Student: The target is a DnaD domain-containing protein: MTEDERKIITYVREVSTAQLVQELSDGKLLGTDLRAIGKLRLYRLPEEVKNVLLYCAKCKMSKHINYRDVYKIAARWNRLRVQTAEEAFELAKQEGCFQQQK

The starting design is an antibody Fv: VH: QVQLVQSGAEVKKPGASVKVSCKAFGYNFDVNAMHWVRQAPGQGLEWVGWIIPVLDKTKYAQKFQGRVTMTRDTSISTAYMELSRLRSDDTAVYYCARMELFSGKEPVAVWGQGTMVTVSS VL: DIQMTQSPSSVSASVGDRVTIACRASQDILNNLNWYQQRPGKAPQLLIYAASNLQSGVPSRFSGSGSGTDFTLTINSLQPEDFATYYCQQYLIFPLTFGGGTKLEIK

Folding the sequences together gives this model.
């Protein structure tokens, strides 16, 4: 695990999902974001796991978050019983979420 | 107990730069965003920008873009704001603040004591 | 950017009076509004968060109401320590923006 990866995990473990979305969207926490955060509660994932997913979506996968893709990934991670930020981070790396992002 | 302690007052000439420090105590500095807000004498509050220390992620208000740099040293839990090409209308008290607004609990809103920056010829 | 408009800019009142201060956002901010008190020479202090919730340690004579674009801070039975400047602040969208302030002065 690299220094940068440890920093991301530290961040996602400590912040609420709403705070993470607002901060990673440059302070643009909209009604659609609040609805998405609420819908993500339907997927039985720990908050730190949801935070890794949202970090990947906001910072590494797209400039314009597509919540349908987020929900598909959340459903898969729920089926895999992903329980920790570290597990989620490794799956996100396998999906290319952190490659070649600067 | 959460506390933010800022560096002392500065007097600068137009065209110079100033760097204000803000040392944090009593909470996890690395993961909590630090905001900078200024207040010109007799005026209201104006947001300058913020930094997420662990990520070194910053956002600045448009009017300061290109003149302000926010940095930190996580080993000493200290945030910095540097403002360059100073003008007389940059004369203000500069505050650092922790504004935890979405914790799911009562927010944490802690401000430093302020740093007066005076820009005069 | 979301503009925050406070009124009045100043108010003169006596100890024991009831004062209301208005704040209007240029667009819907839901309940994402804070109220701050600032005494001369001091940093702002949070009074009310999420439009209507009292911060711990704030006297119950302070209350907040409103949602969407129109918000009110009310101070019941003013005390000598309440003479200060009050600011509203939205936190829905960056940049964070503040109202112009309302200075509460002793009559």
């Amino acid at each position: 695990m690299t220094e940068d990866e440890r920093k991301i995990i530290t961040y996602v473990r400590e912040v609420s999902t709403a705070q993470l979305v607002q901060e990673l969207s440059d302070g643009k926490l909209l009604g659609t974001d609040l609805r998405a955060i609420g819908k993500l509660r339907l997927y039985r994932l720990p908050e730190e796991v949801k935070n890794v997913l949202l970090y990947c979506a906001k910072c590494k996968m797209s400039k314009h978050i597509n919540y349908r893709d987020v929900y598909k990934i959340a459903a898969r991670w729920n089926r895999l019983r992903v329980q920790t930020a570290e597990e989620a981070f490794e799956l996100a790396k396998q999906e290319g979420c952190f490659q070649q992002q600067k | 107990q959460v506390q933010l302690v800022q560096s002392g007052a500065e007097v600068k000439k137009p065209g110079a730069s100033v760097k204000v420090s803000c040392k944090a105590f009593g909470y996890n500095f690395d993961v909590n965003a630090m905001h900078w807000v200024r207040q010109a004498p007799g005026q209201g509050l104006e947001w300058v920008g913020w930094i997420i220390p662990v990520l070194d992620k910053t956002k600045y208000a448009q009017k300061f873009q290109g003149r302000v740099t926010m940095t930190r040293d996580t080993s000493i839990s200290t945030a910095y704001m540097e403002l360059s090409r100073l003008r007389s209308d940059d004369t203000a008290v500069y505050y650092c603040a922790r504004m935890e607004l979405f914790s799911g609990k009562e927010p944490v809103a802690v401000w430093g004591q302020g740093t007066m920056v005076t820009v005069s010829s | 950017d979301i503009q925050m408009t406070q009124s009045p800019s100043s108010v003169s009142a006596s100890v024991g009076d009831r004062v209301t201060i208005a704040c209007r956002a240029s667009q819907d901010i839901l309940n994402n509004l804070n109220w701050y008190q600032q005494r001369p020479g001091k940093a702002p202090q949070l009074l009310i968060y999420a439009a209507s919730n009292l911060q711990s340690g704030v006297p119950s004579r302070f209350s907040g109401s409103g949602s969407g674009t129109d918000f009110t801070l009310t101070i019941n039975s003013l005390q000598p320590e309440d003479f200060a400047t009050y600011y509203c602040q939205q936190y829905l969208i960056f940049p964070l923006t503040f109202g112009g302030g309302t200075k509460l002065e002793i009559k």

How does it sit?

Tutor: Every structure and binding outcome here comes from computational prediction, not measurement. Numbering is sequential along each chain; H: and L: mark the heavy and light chains, and unprefixed residues are the target's.

H:Val31, H:Ile52, H:Val54 and H:Leu55 gather around Tyr11 on a target helix. H:Phe102, in CDR-H3, lies against Ala18, Gln19, Gln22 and Leu29, while CDR-L3 makes backbone hydrogen bonds to the loop containing Gly27 and Leu29.

Student: What happens in the first round, with L:leucine 92 to tyrosine?

Tutor: The change is predicted to be deleterious. The leucine pairs its backbone with that of Leu29. The tyrosine variant cannot be placed reliably, so the cause is unclear.

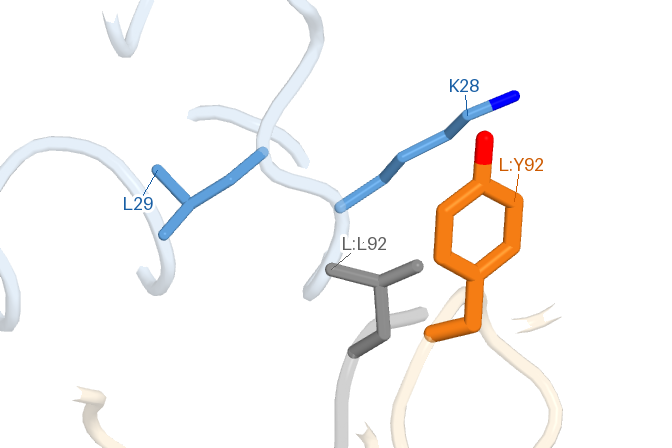
L:leucine 92 to tyrosine beside Lys28 and Leu29, with the old side chain gray, the new one orange and target residues blue. Only one of the repeated predictions is pictured each time, with dashes for its possible hydrogen bonds; a bond that most other predictions lack is treated as absent in the text.

Student: And H:isoleucine 52 to tyrosine?

Tutor: That is predicted to be strongly deleterious. This CDR-H2 isoleucine fits against Tyr11 and Glu23. A large ring may not fit there, though the variant gives no dependable pose to check.

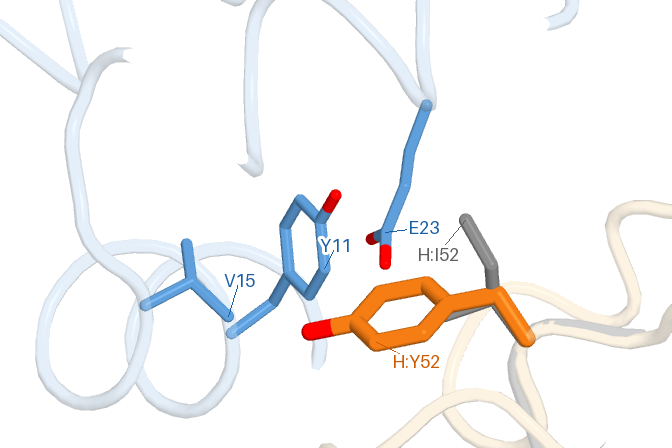
H:isoleucine 52 to tyrosine, overlaid on the earlier pose, with Tyr11, Val15 and Glu23.

Student: What about L:isoleucine 93 to aspartate?

Tutor: It is predicted to be deleterious. The isoleucine rests on Leu30. The new arrangement is uncertain, but a charged group is probably a poor partner for that nonpolar side chain.

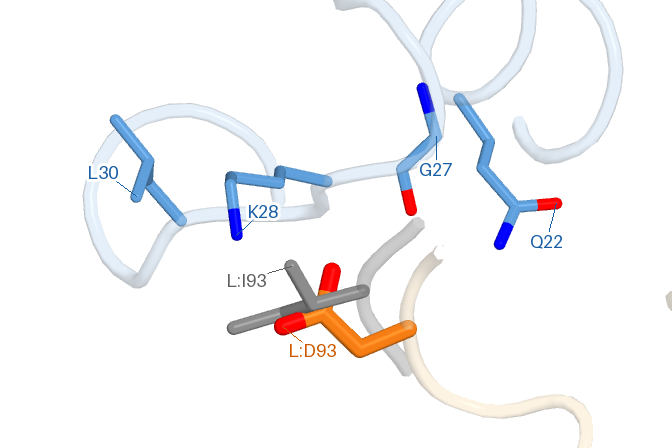
L:isoleucine 93 to aspartate, with Gln22, Gly27, Lys28 and Leu30.

Student: How does H:leucine 55 to glutamate fare?

Tutor: A strongly deleterious effect is predicted. The leucine covers Ile8, Tyr11 and Tyr55, a largely hydrophobic patch. Burying a carboxylate there would likely be costly, although no trustworthy pose emerges for this variant.

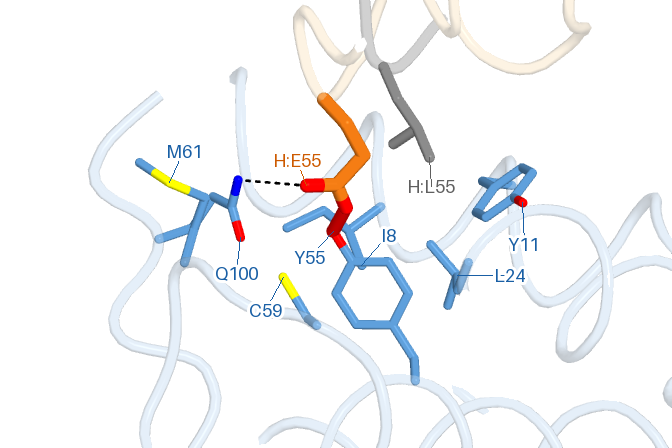
H:leucine 55 to glutamate, with nearby residues including Ile8, Tyr11, Leu24 and Tyr55.

Student: And next door, H:valine 54 to glutamine?

Tutor: This is predicted to be deleterious, so the start remains the working design. Valine touches Lys7 and Tyr11. Glutamine's placement is unresolved; its polar amide may be a poor substitute for that nonpolar contact.

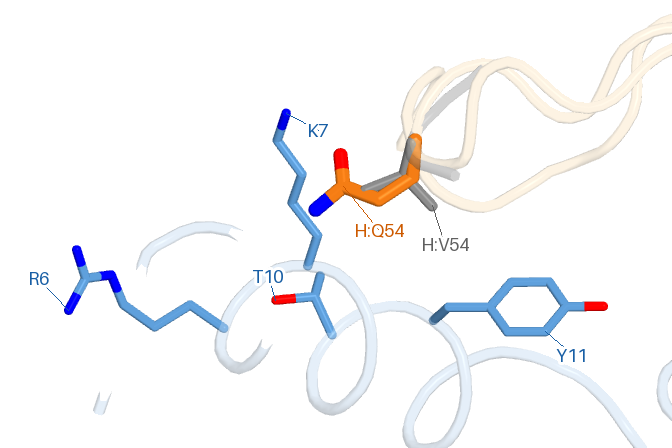
H:valine 54 to glutamine, with Arg6, Lys7, Thr10 and Tyr11.

Student: What does L:phenylalanine 94 to methionine do?

Tutor: It is predicted to be strongly beneficial, and it enters the working design. Phenylalanine lies against Asp26 and Gly27, with a backbone hydrogen bond to Gly27. Methionine rests on Asp26 and pairs with that residue's backbone instead.

Elsewhere, H:Thr74 gains a hydrogen bond to Lys7 and H:Ile52 leaves Tyr11. H:Phe102 reaches Gly27 but gives up Ser16 and Ala18. A flexible side chain may settle against this loop more easily than a rigid ring.

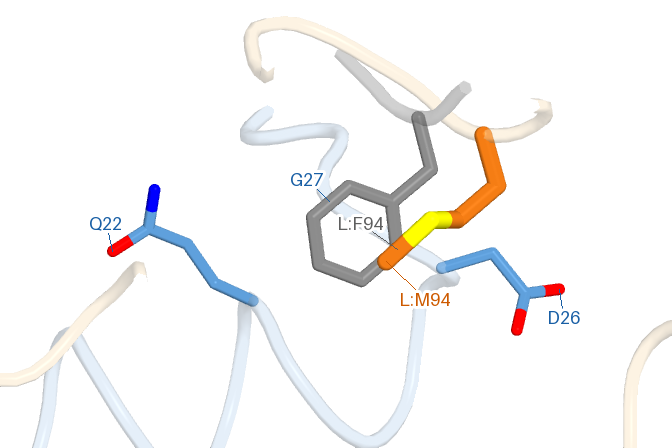
L:phenylalanine 94 to methionine, with Gln22, Asp26 and Gly27.

Student: On that background, what about H:valine 31 to leucine?

Tutor: The change is predicted to be strongly deleterious. Both residues meet Thr10, Tyr11 and Glu14 from CDR-H1, so the contacts don't explain it. Perhaps compact, beta-branched valine fits the helix surface better.

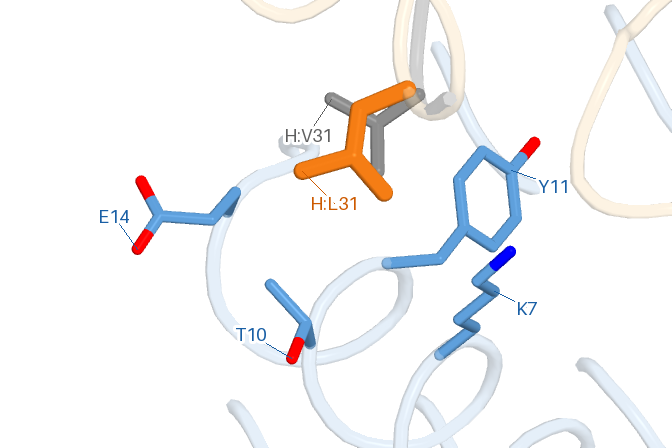
H:valine 31 to leucine, with Lys7, Thr10, Tyr11 and Glu14.

Student: And H:lysine 59 to arginine?

Tutor: Arginine is predicted to be deleterious here. It keeps lysine's contact with Asp26 and adds a salt bridge to it, which leaves the result unexplained. An extra charge pair need not improve a design.

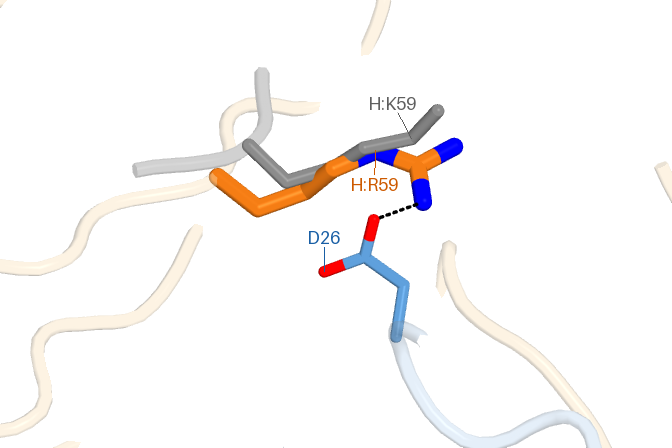
H:lysine 59 to arginine, beside Asp26.

Student: What comes of L:leucine 30 to tyrosine?

Tutor: This one is predicted to be beneficial and is carried forward. The CDR-L1 leucine has no consistent partner, whereas tyrosine reaches Gly31 and Leu34 on a helix. Its longer, flat side chain plausibly spans a gap.

The pose also shifts. H:Trp50 meets Gly27, H:Leu55 trades Tyr55 for Glu23 and Leu24, and H:Lys57 loses both its Leu24 contact and its salt bridge with Asp26. The benefit may therefore be more than local.

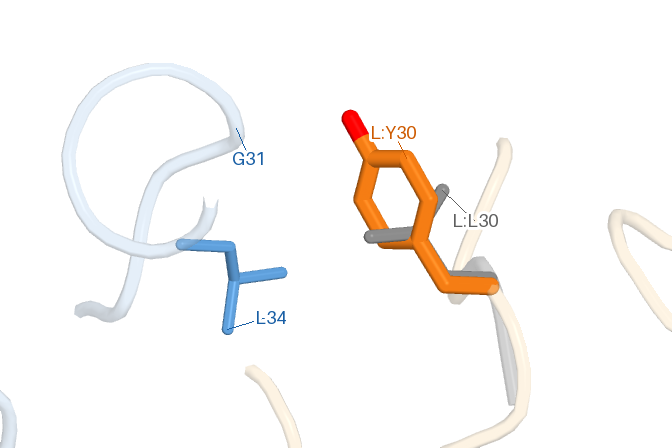
L:leucine 30 to tyrosine, with the old binder overlaid on the new pose, beside Gly31 and Leu34.

Student: How about H:aspartate 30 to glutamate?

Tutor: It is predicted to be neutral, so aspartate stays. Aspartate only grazes Lys7, while the longer glutamate lies against it and forms a salt bridge. H:Lys57 also gains a hydrogen bond to the Leu24 backbone. The cost of ordering and desolvating these side chains may offset the gains.

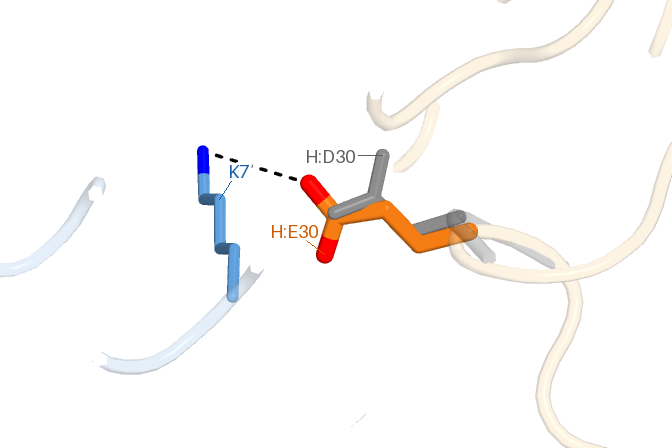
H:aspartate 30 to glutamate, beside Lys7.

Student: And H:aspartate 30 to serine?

Tutor: That too is predicted to be neutral and is not kept. Serine makes no lasting target contact; H:Asn28 gains a hydrogen bond to Glu14, and H:Leu55 loses Glu23. With all three residues faring alike, this position's pairing with Lys7 seems dispensable.

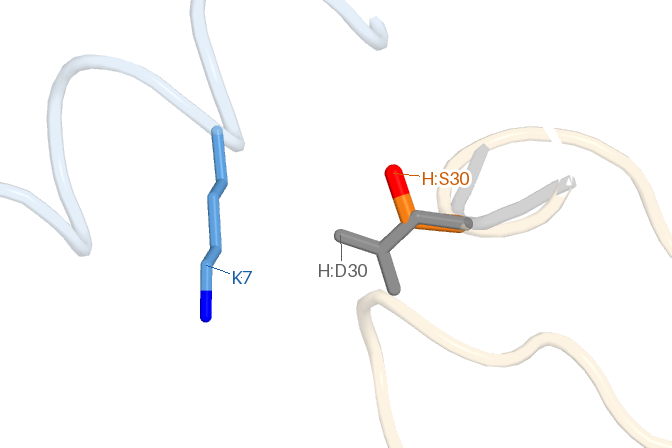
H:aspartate 30 to serine, beside Lys7.

Student: What about H:valine 54 to phenylalanine?

Tutor: The prediction is neutral, and valine remains. The ring keeps Lys7 and Tyr11 and adds Ile8, but H:Leu55 loses Tyr11, Glu23 and Leu24. One neighbor seems to gain at the other's expense. Taken with glutamine, this suggests that nonpolar character matters more here than size.

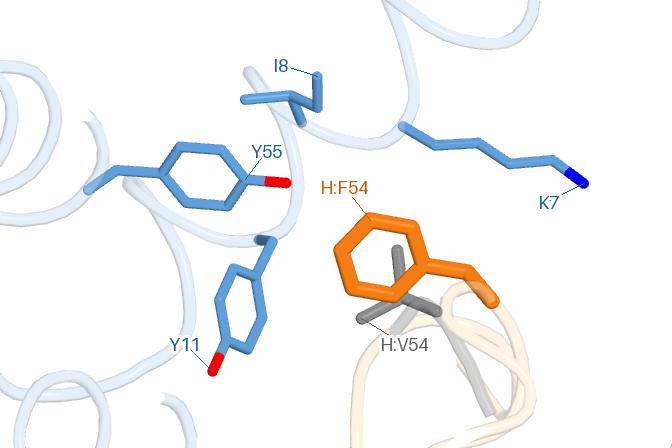
H:valine 54 to phenylalanine, with Lys7, Ile8, Tyr11 and Tyr55.

Student: How does the round with L:tyrosine 91 to glutamate go?

Tutor: The change is predicted to be strongly deleterious. The backbone hydrogen bond to Gln22 survives, H:Leu101 picks up Gln19, and H:Leu55 loses Glu23 and Leu24. The local contact offers no explanation; the tyrosine may help support the binder's own loops.

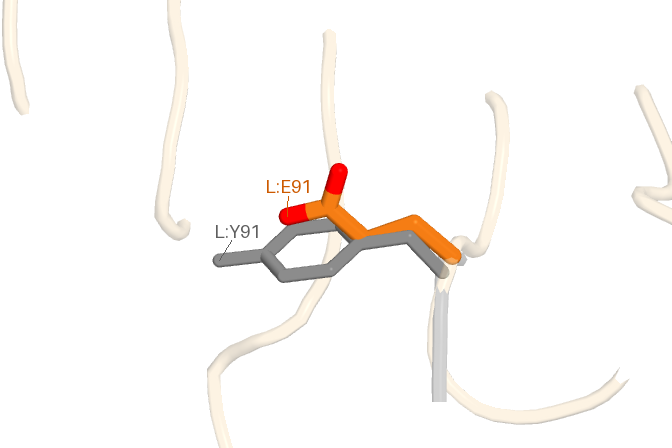
L:tyrosine 91 to glutamate, with no target residue near enough to draw.

Student: And H:asparagine 32 to histidine?

Tutor: Histidine is predicted to be beneficial and joins the working design. Asparagine merely brushes Glu14, whereas histidine lies against it and forms a hydrogen bond. H:Asn28 now does the same, and H:Lys57 bonds to the Leu24 backbone. The ring probably offers both a packing surface and a donor within reach of the carboxylate.

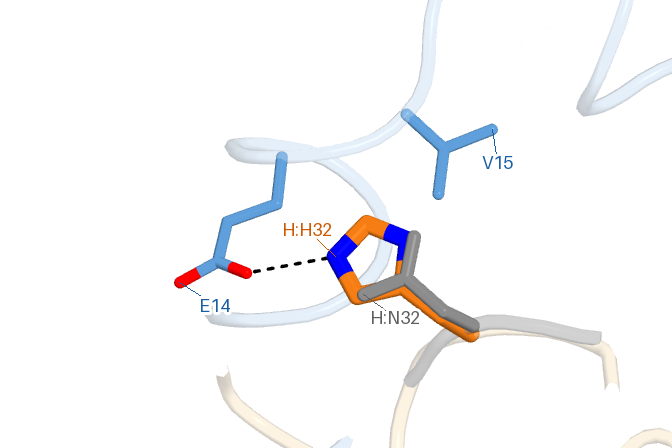
H:asparagine 32 to histidine, with Glu14 and Val15.

Student: What does H:phenylalanine 102 to leucine do?

Tutor: It is predicted to be neutral, so phenylalanine stays. Leucine covers the same Ala18, Gln19, Gln22 and Leu29, and its backbone adds hydrogen bonds to Ser16 and Gln19. This patch apparently accepts a hydrophobic side chain without needing a ring.

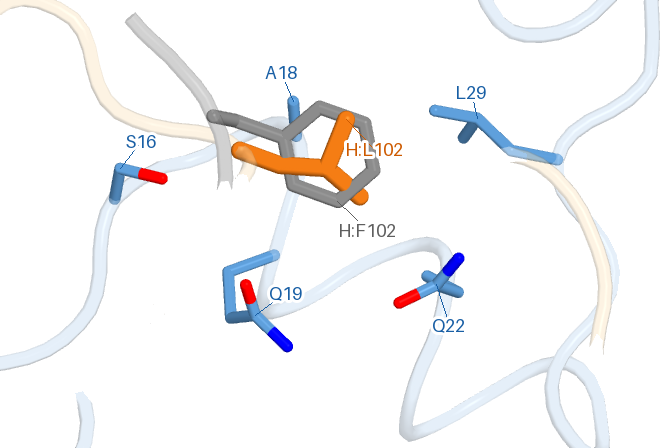
H:phenylalanine 102 to leucine, with Ser16, Ala18, Gln19, Gln22 and Leu29.

Student: And L:methionine 94 to tyrosine?

Tutor: That is predicted to be strongly deleterious. In the current working design, methionine touches Gly27 and pairs with its backbone. Tyrosine keeps both interactions and adds Asp26, and H:Ile52 regains Tyr11. However, H:His32 loses its hold on Glu14, and H:Trp50 leaves Gly27. Both aromatic residues trail methionine by a wide margin, suggesting that a ring here disturbs how the rest of the binder sits.

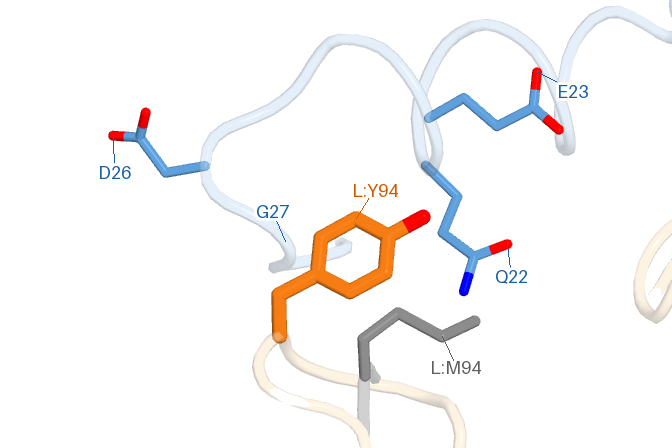
L:methionine 94 to tyrosine, with Gln22, Glu23, Asp26 and Gly27.

Student: Which design comes out best overall?

Tutor: The one carrying L:Met94, L:Tyr30 and H:His32, which ranks far above the start and has a confidently predicted interface: VH: QVQLVQSGAEVKKPGASVKVSCKAFGYNFDVHAMHWVRQAPGQGLEWVGWIIPVLDKTKYAQKFQGRVTMTRDTSISTAYMELSRLRSDDTAVYYCARMELFSGKEPVAVWGQGTMVTVSS VL: DIQMTQSPSSVSASVGDRVTIACRASQDIYNNLNWYQQRPGKAPQLLIYAASNLQSGVPSRFSGSGSGTDFTLTINSLQPEDFATYYCQQYLIMPLTFGGGTKLEIK

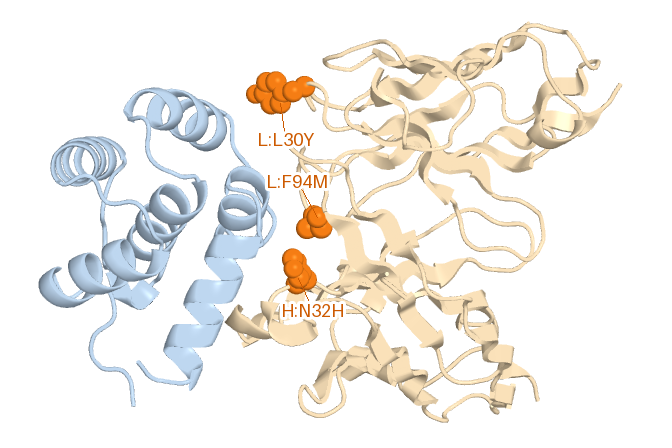
The whole final complex, with the target pale blue, the binder pale orange and side chains that differ from the start as orange spheres.

Student: So what does this target want from a binder?

Tutor: Around Tyr11 and Glu23, the predictions favor nonpolar side chains: compact valine at H:31, isoleucine at H:52, valine or phenylalanine at H:54, and leucine at H:55. They favor histidine at H:32 to hydrogen-bond with Glu14, phenylalanine or leucine at H:102 against Ala18 and Leu29, and tyrosine at L:30 to reach Leu34. Along Gln22 and the Gly27 loop, they favor backbone hydrogen bonds from CDR-L3, with L:Tyr91 retained and flexible methionine at L:94.

They disfavor acidic residues at H:55, L:91 and L:93, glutamine at H:54, leucine at H:31, tyrosine at H:52 or L:92, and aromatic rings at L:94. Lengthening H:30 or H:59 to make a salt bridge brings no predicted gain.